# A minibinder against a Streptomyces carrier domain

The starting design is a 63-residue minibinder that rests its second and third helices against a mostly helical surface of its target, a carrier domain-containing protein from Streptomyces.

Target sequence: MQNPYQAEQIHDIVREGLAQVLGTGADEITPDATLVGDLGAESLDLVEFRFEMETKLGVALPKSNVLDQLANALGGSERLYDERGGITELAAEVLRRSAFDYTAEQVHAGLRPYEVAAAATSANWAAFTHAIFDHLPENCTECGADKAELAVSGKAVCAGCGAALEAATGDEVMAEGVRAALAALGDAQPVG

Starting binder: SFTPKESEEGLGFLQELMKEVEKGVPKEEHDAVLRAAYLIKYNTKDPEVRALARAVMQEVMDQ

Modelled complex:
């Protein structure tokens, strides 16, 4: 089914969720504000944000991170880091191809893992959250309709019967993004 | 939103939950405990209840 959300709708919901969790005004949450560096988010704030998005959208935001999933896909972390402990160009490219939509200015080879972790902005999280809804089922399991719409609650429902729709989880979307990026870069690892 | 009585019951629940959490929570139960505390925090306006809910969550995160 086609994603029923406009990107701006998700961005506004993400901004309000972050503002609520961090105790700040939504107007202080600019698209390029980093959660950690600019907004002072701590690990618990990110957990609360994940639960807030579950409440508002019925979406499961990812609990893992791209570098850990990449290490798993490659069978280890050897190809993720250079001799200085900075990320490799492979790792940077996988991050930029992820649903977070990182730019080259945000994520590039040589960044340390803590700098990668601190790079995420409200816009990056909004892009990922919106991308989760690109992973709705092809058809409603209740009635077979192929179109989604937004209920009064703001959640995605079947346009044919109103049944609740479940997108893929954030961890599943992230894992598929890692596999797709590796395939595109010619580095897909055989199952072993 | 919780009524004042529901917020008082939430406070009692969180106080008991904190006692159990301080003994240690198995990792597979972390999300369930975090979610239960967050749900109470989300539904109450009582600042004492909200603060305890966050303290329970922080205790789980520190394990």
């Amino acid at each position: 089914m086609q994603n029923p959300y406009q990107a701006e709708q998700i961005h506004d919901i993400v901004r309000e969720g972050l503002a609520q969790v961090l105790g700040t005004g939504a107007d202080e949450i600019t698209p390029d504000a980093t959660l950690v560096g600019d907004l002072g988010a701590e690990s618990l704030d990110l957990v609360e944000f994940r639960f807030e998005m579950e409440t508002k959208l019925g979406v499961a935001l990812p609990k893992s991170n791209v570098l850990d999933q990449l290490a798993n896909a490659l069978g280890g972390s050897e190809r993720l880091y250079d001799e200085r402990g900075g990320i490799t160009e492979l790792a940077a490219e996988v991050l930029r191809r992820s649903a977070f939509d990182y730019t080259a200015e945000q994520v590039h080879a040589g960044l340390r893992p803590y700098e990668v972790a601190a790079a995420a902005t409200s816009a990056n999280w909004a892009a990922f959250t919106h991308a989760i809804f690109d992973h709705l089922p092809e058809n409603c399991t209740e009635c077979g309709a192929d179109k989604a719409e937004l209920a009064v609650s703001g959640k995605a429902v079947c346009a044919g019967c109103g049944a609740a729709l479940e997108a893929a989880t954030g961890d599943e979307v992230m894992a598929e993004g890692v596999r797709a990026a590796l395939a595109a870069l010619g580095d897909a690892q055989p199952v072993g | 939103s919780f009524t004042p009585k529901e917020s008082e019951e939430g406070l009692g629940f969180l106080q008991e939950l904190m006692k159990e959490v301080e003994k240690g929570v198995p990792k597979e139960e972390h999300d369930a405990v975090l979610r239960a505390a967050y749900l109470i925090k989300y539904n109450t306006k009582d600042p004492e209840v909200r603060a305890l809910a966050r303290a329970v969550m922080q205790e789980v995160m520190d394990q």

On binder helix 2, Leu34, Arg35 and Tyr38 gather around the target's Phe51. On helix 3, Arg54, Met57 and Gln58 lie against the target's Leu44. Salt bridges link the binder to the charged residues around these hydrophobic spots. All structures and binding effects described here are computed predictions, not measurements.

Each variant is compared with the working design, the best so far, and its swaps are kept only if it ranks better.

## The surface from target Leu44 to Lys63

Binder Met57 lies against the target's Leu44 and Glu48. How does swapping Met57 to Phe fare?

The variant ranks far worse, so Met57 stays. The ring also reaches target Val47 and Phe51, but Glu48 loses its packing with binder Tyr38 and its salt bridge with binder Arg54. A rigid ring may unsettle neighbors that a flexible methionine accommodates.

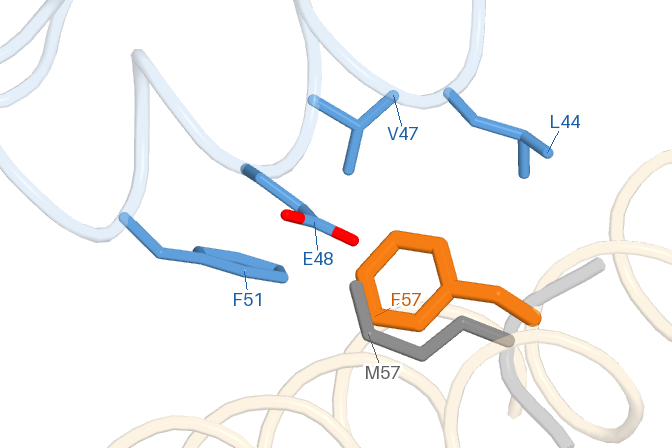
Met57 to Phe, with the old side chain in gray, the new one in orange, and target Leu44, Val47, Glu48 and Phe51 in blue. Each close-up shows one of several predicted models, with close polar atoms joined by dashes; the text counts only contacts that most of the models share.

Binder Tyr38 touches target Glu48, Phe51 and Glu52, and hydrogen-bonds to Glu52. What follows from changing Tyr38 to Ile?

The swap is predicted to be very harmful and is dropped. Isoleucine still meets Glu48 and Phe51 but no longer reaches Glu52. A shorter, branched side chain probably cannot cover this surface as a flat ring does.

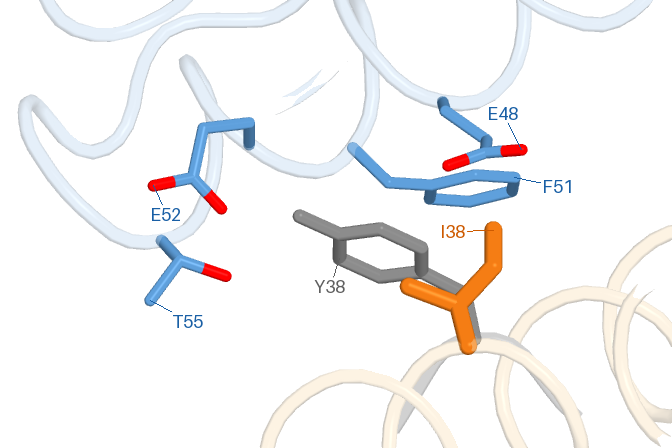
Tyr38 to Ile beside target Glu48, Phe51, Glu52 and Thr55.

Binder Asp31 forms salt bridges with target Arg50 and Lys63. What does Asp31 to Glu do, placing the same charge on a longer side chain?

It ranks better, and Glu31 joins the working design. In this model the glutamate leans on target Phe51 and makes neither salt bridge. Extra reach may help, but the contacts do not clearly explain the gain.

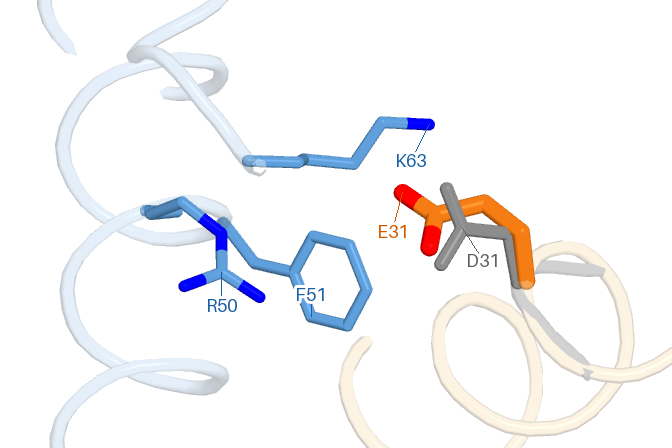
Asp31 to Glu with target Arg50, Phe51 and Lys63.

## Around target Glu48 and Phe51

Binder Lys41 lies along target Glu48 and forms a salt bridge with it, while binder Gln58 now only grazes target Leu44. How do Lys41 to Tyr and Gln58 to Lys fare together?

The pair ranks far worse, and neither is kept. Tyr41 hardly meets Glu48, Lys58 remains at the fringe of Leu44, and binder Arg54 slips off Leu44. The lost salt bridge is a plausible cause, though the effects of the swaps cannot be separated.

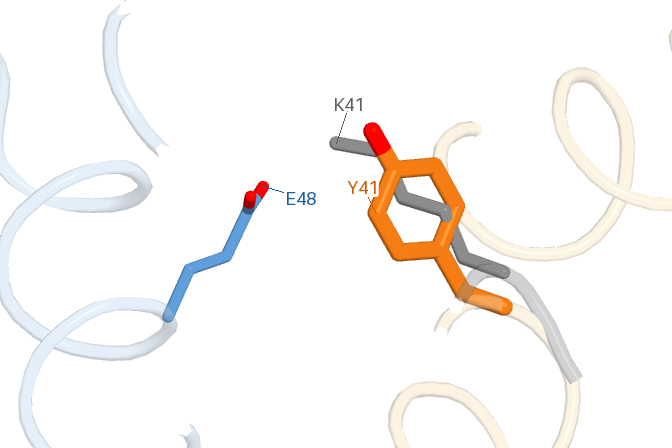
Lys41 to Tyr next to target Glu48.

What happens with Met57 to Trp, which replaces the binder's methionine against target Leu44 and Glu48?

This is predicted to be very harmful, and methionine remains. Tryptophan extends to target Val47 and Phe51, while binder Tyr38 stops packing against Glu52 and binder Lys41 against Glu48. Both aromatic swaps here touch more of the target yet disturb nearby contacts, which suggests crowding.

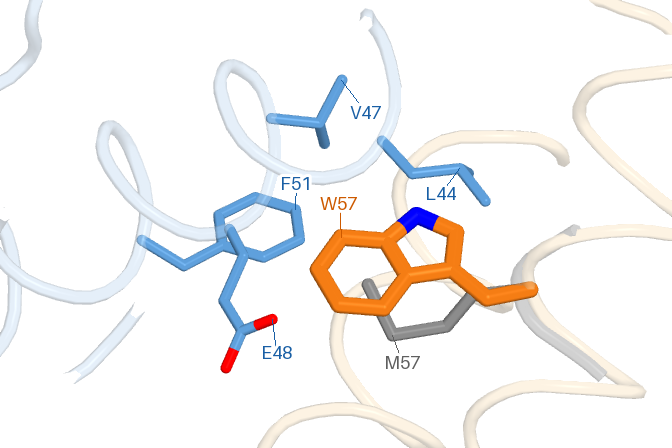
Met57 to Trp among target Leu44, Val47, Glu48 and Phe51.

Binder Tyr38 spans target Glu48, Phe51 and Glu52, and binder Gln58 brushes Leu44. What comes of combining Tyr38 to Ala with Gln58 to Leu?

The variant ranks far worse and is set aside. Leu58 settles against Leu44, but Ala38 touches only Phe51, and binder Arg54 loses its salt bridges to target Asp45 and Glu48. Removing the ring is probably costly, although either swap could contribute.

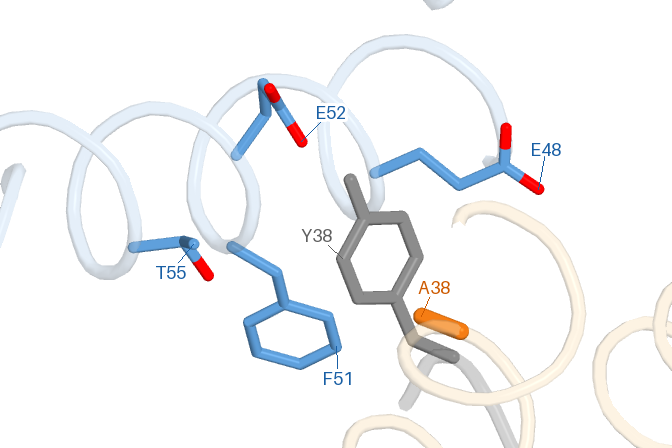
Tyr38 to Ala facing target Glu48, Phe51, Glu52 and Thr55.

Binder Leu34 rests on target Phe51. Does changing Leu34 to Ile, its isomer, matter?

It ranks worse, so leucine stays. Isoleucine still touches Phe51, and contacts appear elsewhere, including a salt bridge from binder Glu31 to target Lys63. These leave the result unexplained; branching next to the backbone may suit the helix less well.

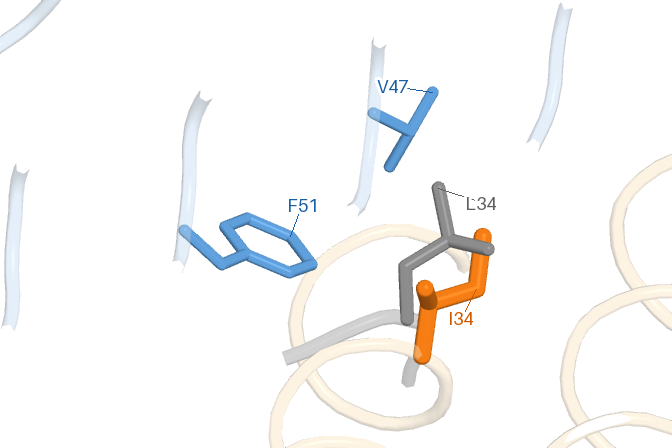
Leu34 to Ile near target Val47 and Phe51.

The binder's Tyr38 offers both a ring over target Glu48, Phe51 and Glu52 and a hydrogen bond to Glu52. How does the polar swap Tyr38 to Asn rank?

It ranks worse and is not kept. Asparagine touches only Phe51, and binder Lys41 no longer packs against Glu48. Its amide can form hydrogen bonds, but the side chain appears too short to reach Glu52.

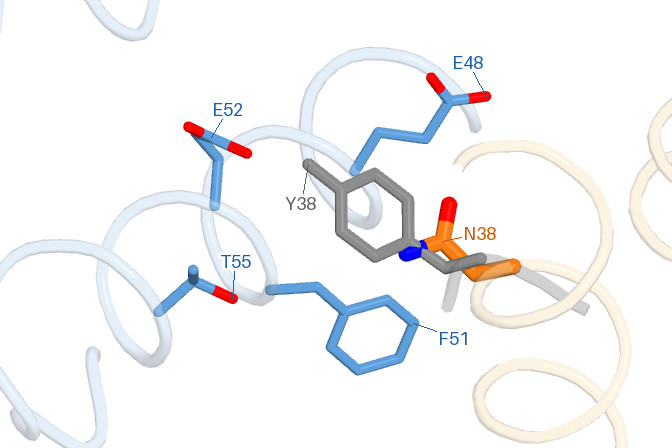
Tyr38 to Asn with target Glu48, Phe51, Glu52 and Thr55.

## The target's acidic residues and their neighbors

Binder Arg54 lies against target Leu44 and forms salt bridges with Asp45 and Glu48. What is the effect of Arg54 to Glu?

The swap is predicted to be very harmful, and Arg54 stays. The variant cannot be placed reliably on the target, so its contacts are unknown. Repulsion is the likely reason, since a negative side chain would face an acidic patch.

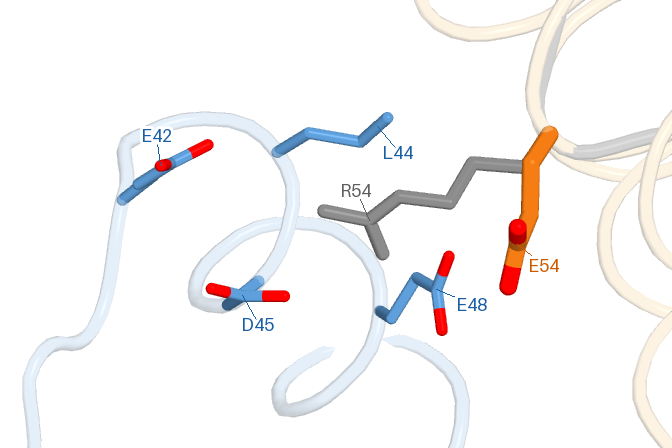
Arg54 to Glu, laid onto the working design's pose, with target Glu42, Leu44, Asp45 and Glu48.

Binder Tyr38 covers target Glu48, Phe51 and Glu52, with its hydroxyl hydrogen-bonded to Glu52. What does Tyr38 to Phe do?

It is predicted to be helpful, and Phe38 is carried forward. The ring covers the same residues without the hydrogen bond, and binder Tyr42 now meets Glu52. Aromatic packing therefore seems to be what counts here. The hydroxyl's bond may not have repaid the cost of shedding water.

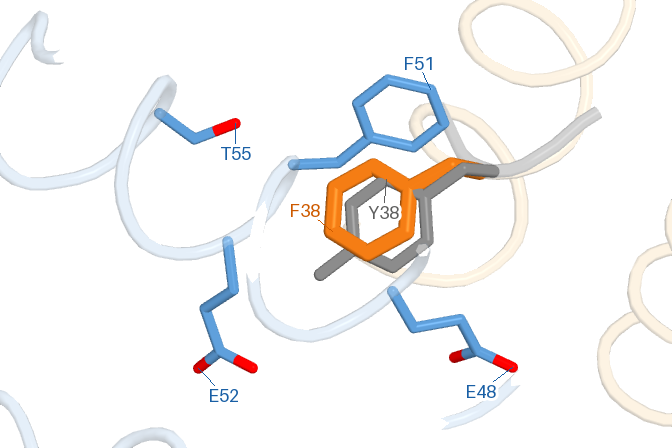
Tyr38 to Phe beside target Glu48, Phe51, Glu52 and Thr55.

Binder Leu34 touches target Phe51, while binder Met61 sits against Ser43, Leu44 and Val47. How does a variant with Leu34 to Met and Met61 to His compare?

It ranks better, and both swaps enter the working design. Met34 reaches Val47 as well as Phe51, while binder Glu31 leaves Phe51. His61 stays against Ser43 and Leu44 and adds a hydrogen bond to Ser43. The gain could come from methionine's flexible reach, the new polar contact, or both.

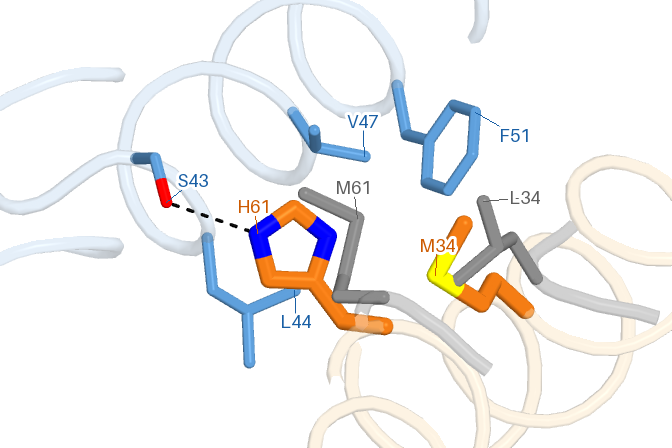
Leu34 to Met and Met61 to His with target Ser43, Leu44, Val47 and Phe51.

## From target Arg50 to Lys56

Binder Phe38 lies across target Glu48, Phe51 and Glu52, and binder Leu39 just skims Thr55. What results from Phe38 to Asn together with Leu39 to Gly?

The combination ranks far worse and is discarded. Asn38 retains only Phe51, Gly39 makes no consistent contact, and binder Tyr42 comes away from target Thr55 and Lys56. Losing the ring probably hurts, as before, and glycine may also loosen the helix.

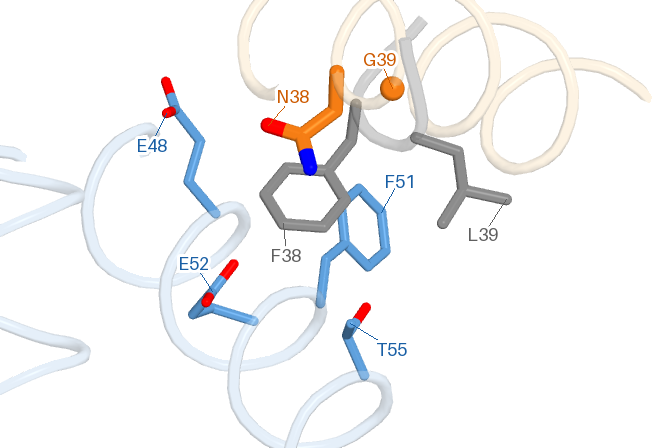
Phe38 to Asn and Leu39 to Gly opposite target Glu48, Phe51, Glu52 and Thr55.

Binder Tyr42 now rests on target Glu52, Thr55 and Lys56. How does Tyr42 to Asn fare?

The swap is predicted to be harmful, so tyrosine remains. Asparagine hydrogen-bonds to Glu52 but gives up the ring's packing, and binder Lys41 loses its packing against target Glu48. The new bond apparently does not make up for the lost surface.

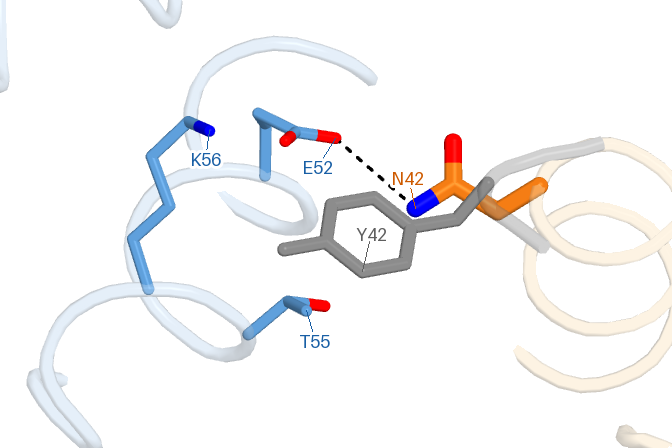
Tyr42 to Asn alongside target Glu52, Thr55 and Lys56.

Binder Arg35 touches target Phe51, forms a salt bridge with Glu54, and sits near Arg50, which is also positive. What does Arg35 to Leu change?

The variant ranks about the same: the swap is predicted to be harmless but is not adopted. Leucine keeps the Phe51 contact. Losing the attraction to Glu54 may be offset by relief from the repulsion of Arg50.

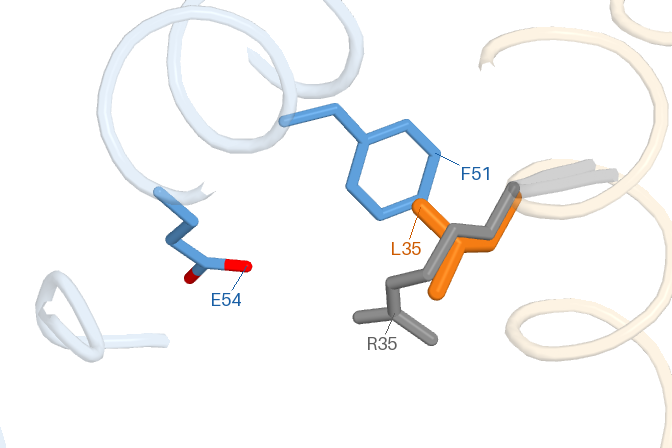
Arg35 to Leu with target Phe51 and Glu54.

Binder Glu31 now forms salt bridges with target Arg50 and Lys63, while binder Arg54 pairs with Asp45 and Glu48 and touches Leu44. What happens with Glu31 to Trp plus Arg54 to Phe?

Together they rank far worse, and the working design stands. Trp31 spreads over target Val47, Arg50, Phe51 and Lys63, and Phe54 touches only Leu44. The salt bridges at both positions are gone, and the added packing seems unable to compensate, though neither swap can be blamed alone.

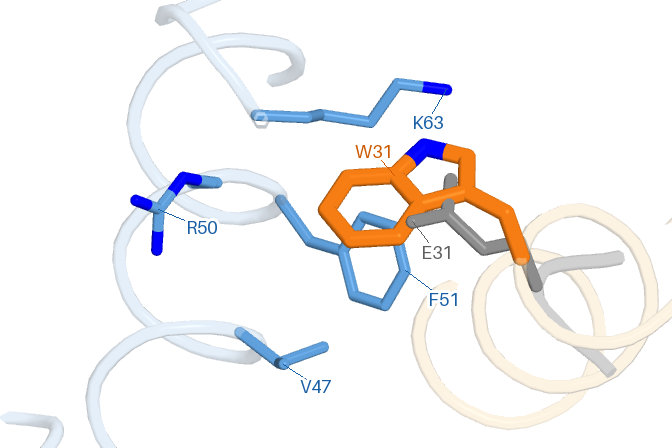
Glu31 to Trp among target Val47, Arg50, Phe51 and Lys63.

## The whole interface

The best design overall carries Asp31 to Glu, Leu34 to Met, Tyr38 to Phe and Met61 to His. It ranks far better than the start, and its interface is predicted with confidence.

Final binder: SFTPKESEEGLGFLQELMKEVEKGVPKEEHEAVMRAAFLIKYNTKDPEVRALARAVMQEVHDQ

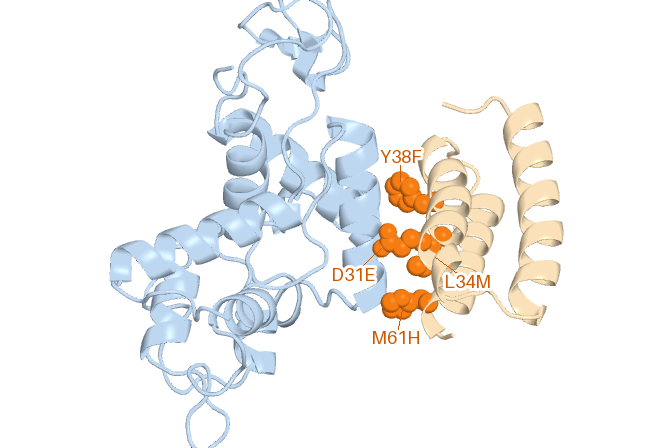
The final complex, with the target in pale blue, the binder in pale orange, and side chains that differ from the start as orange spheres.

The predictions favor a binder that covers the target's Leu44, Val47 and Phe51 with well-fitted side chains. On helix 2, that means an aromatic ring at position 38, preferably Phe, with Tyr42 extending the packing to target Thr55 and Lys56. On helix 3, flexible Met57 suits the space by target Leu44. Binder Met34 and His61 are favored as a pair, one reaching target Val47 and Phe51 and the other hydrogen-bonding to Ser43.

They also favor complementary charges around that patch: binder Arg54 facing target Asp45 and Glu48, probably binder Lys41 beside Glu48, and binder Glu31 near target Arg50 and Lys63. Binder position 35 accepts either Arg or Leu.

The binder changes they disfavor are bulky rings at 57, smaller nonaromatic residues at 38, Asn at 42, Ile at 34 and a negative charge at 54. In these models, touching more of the target is a poor trade when it disrupts the packing and salt bridges around target Glu48.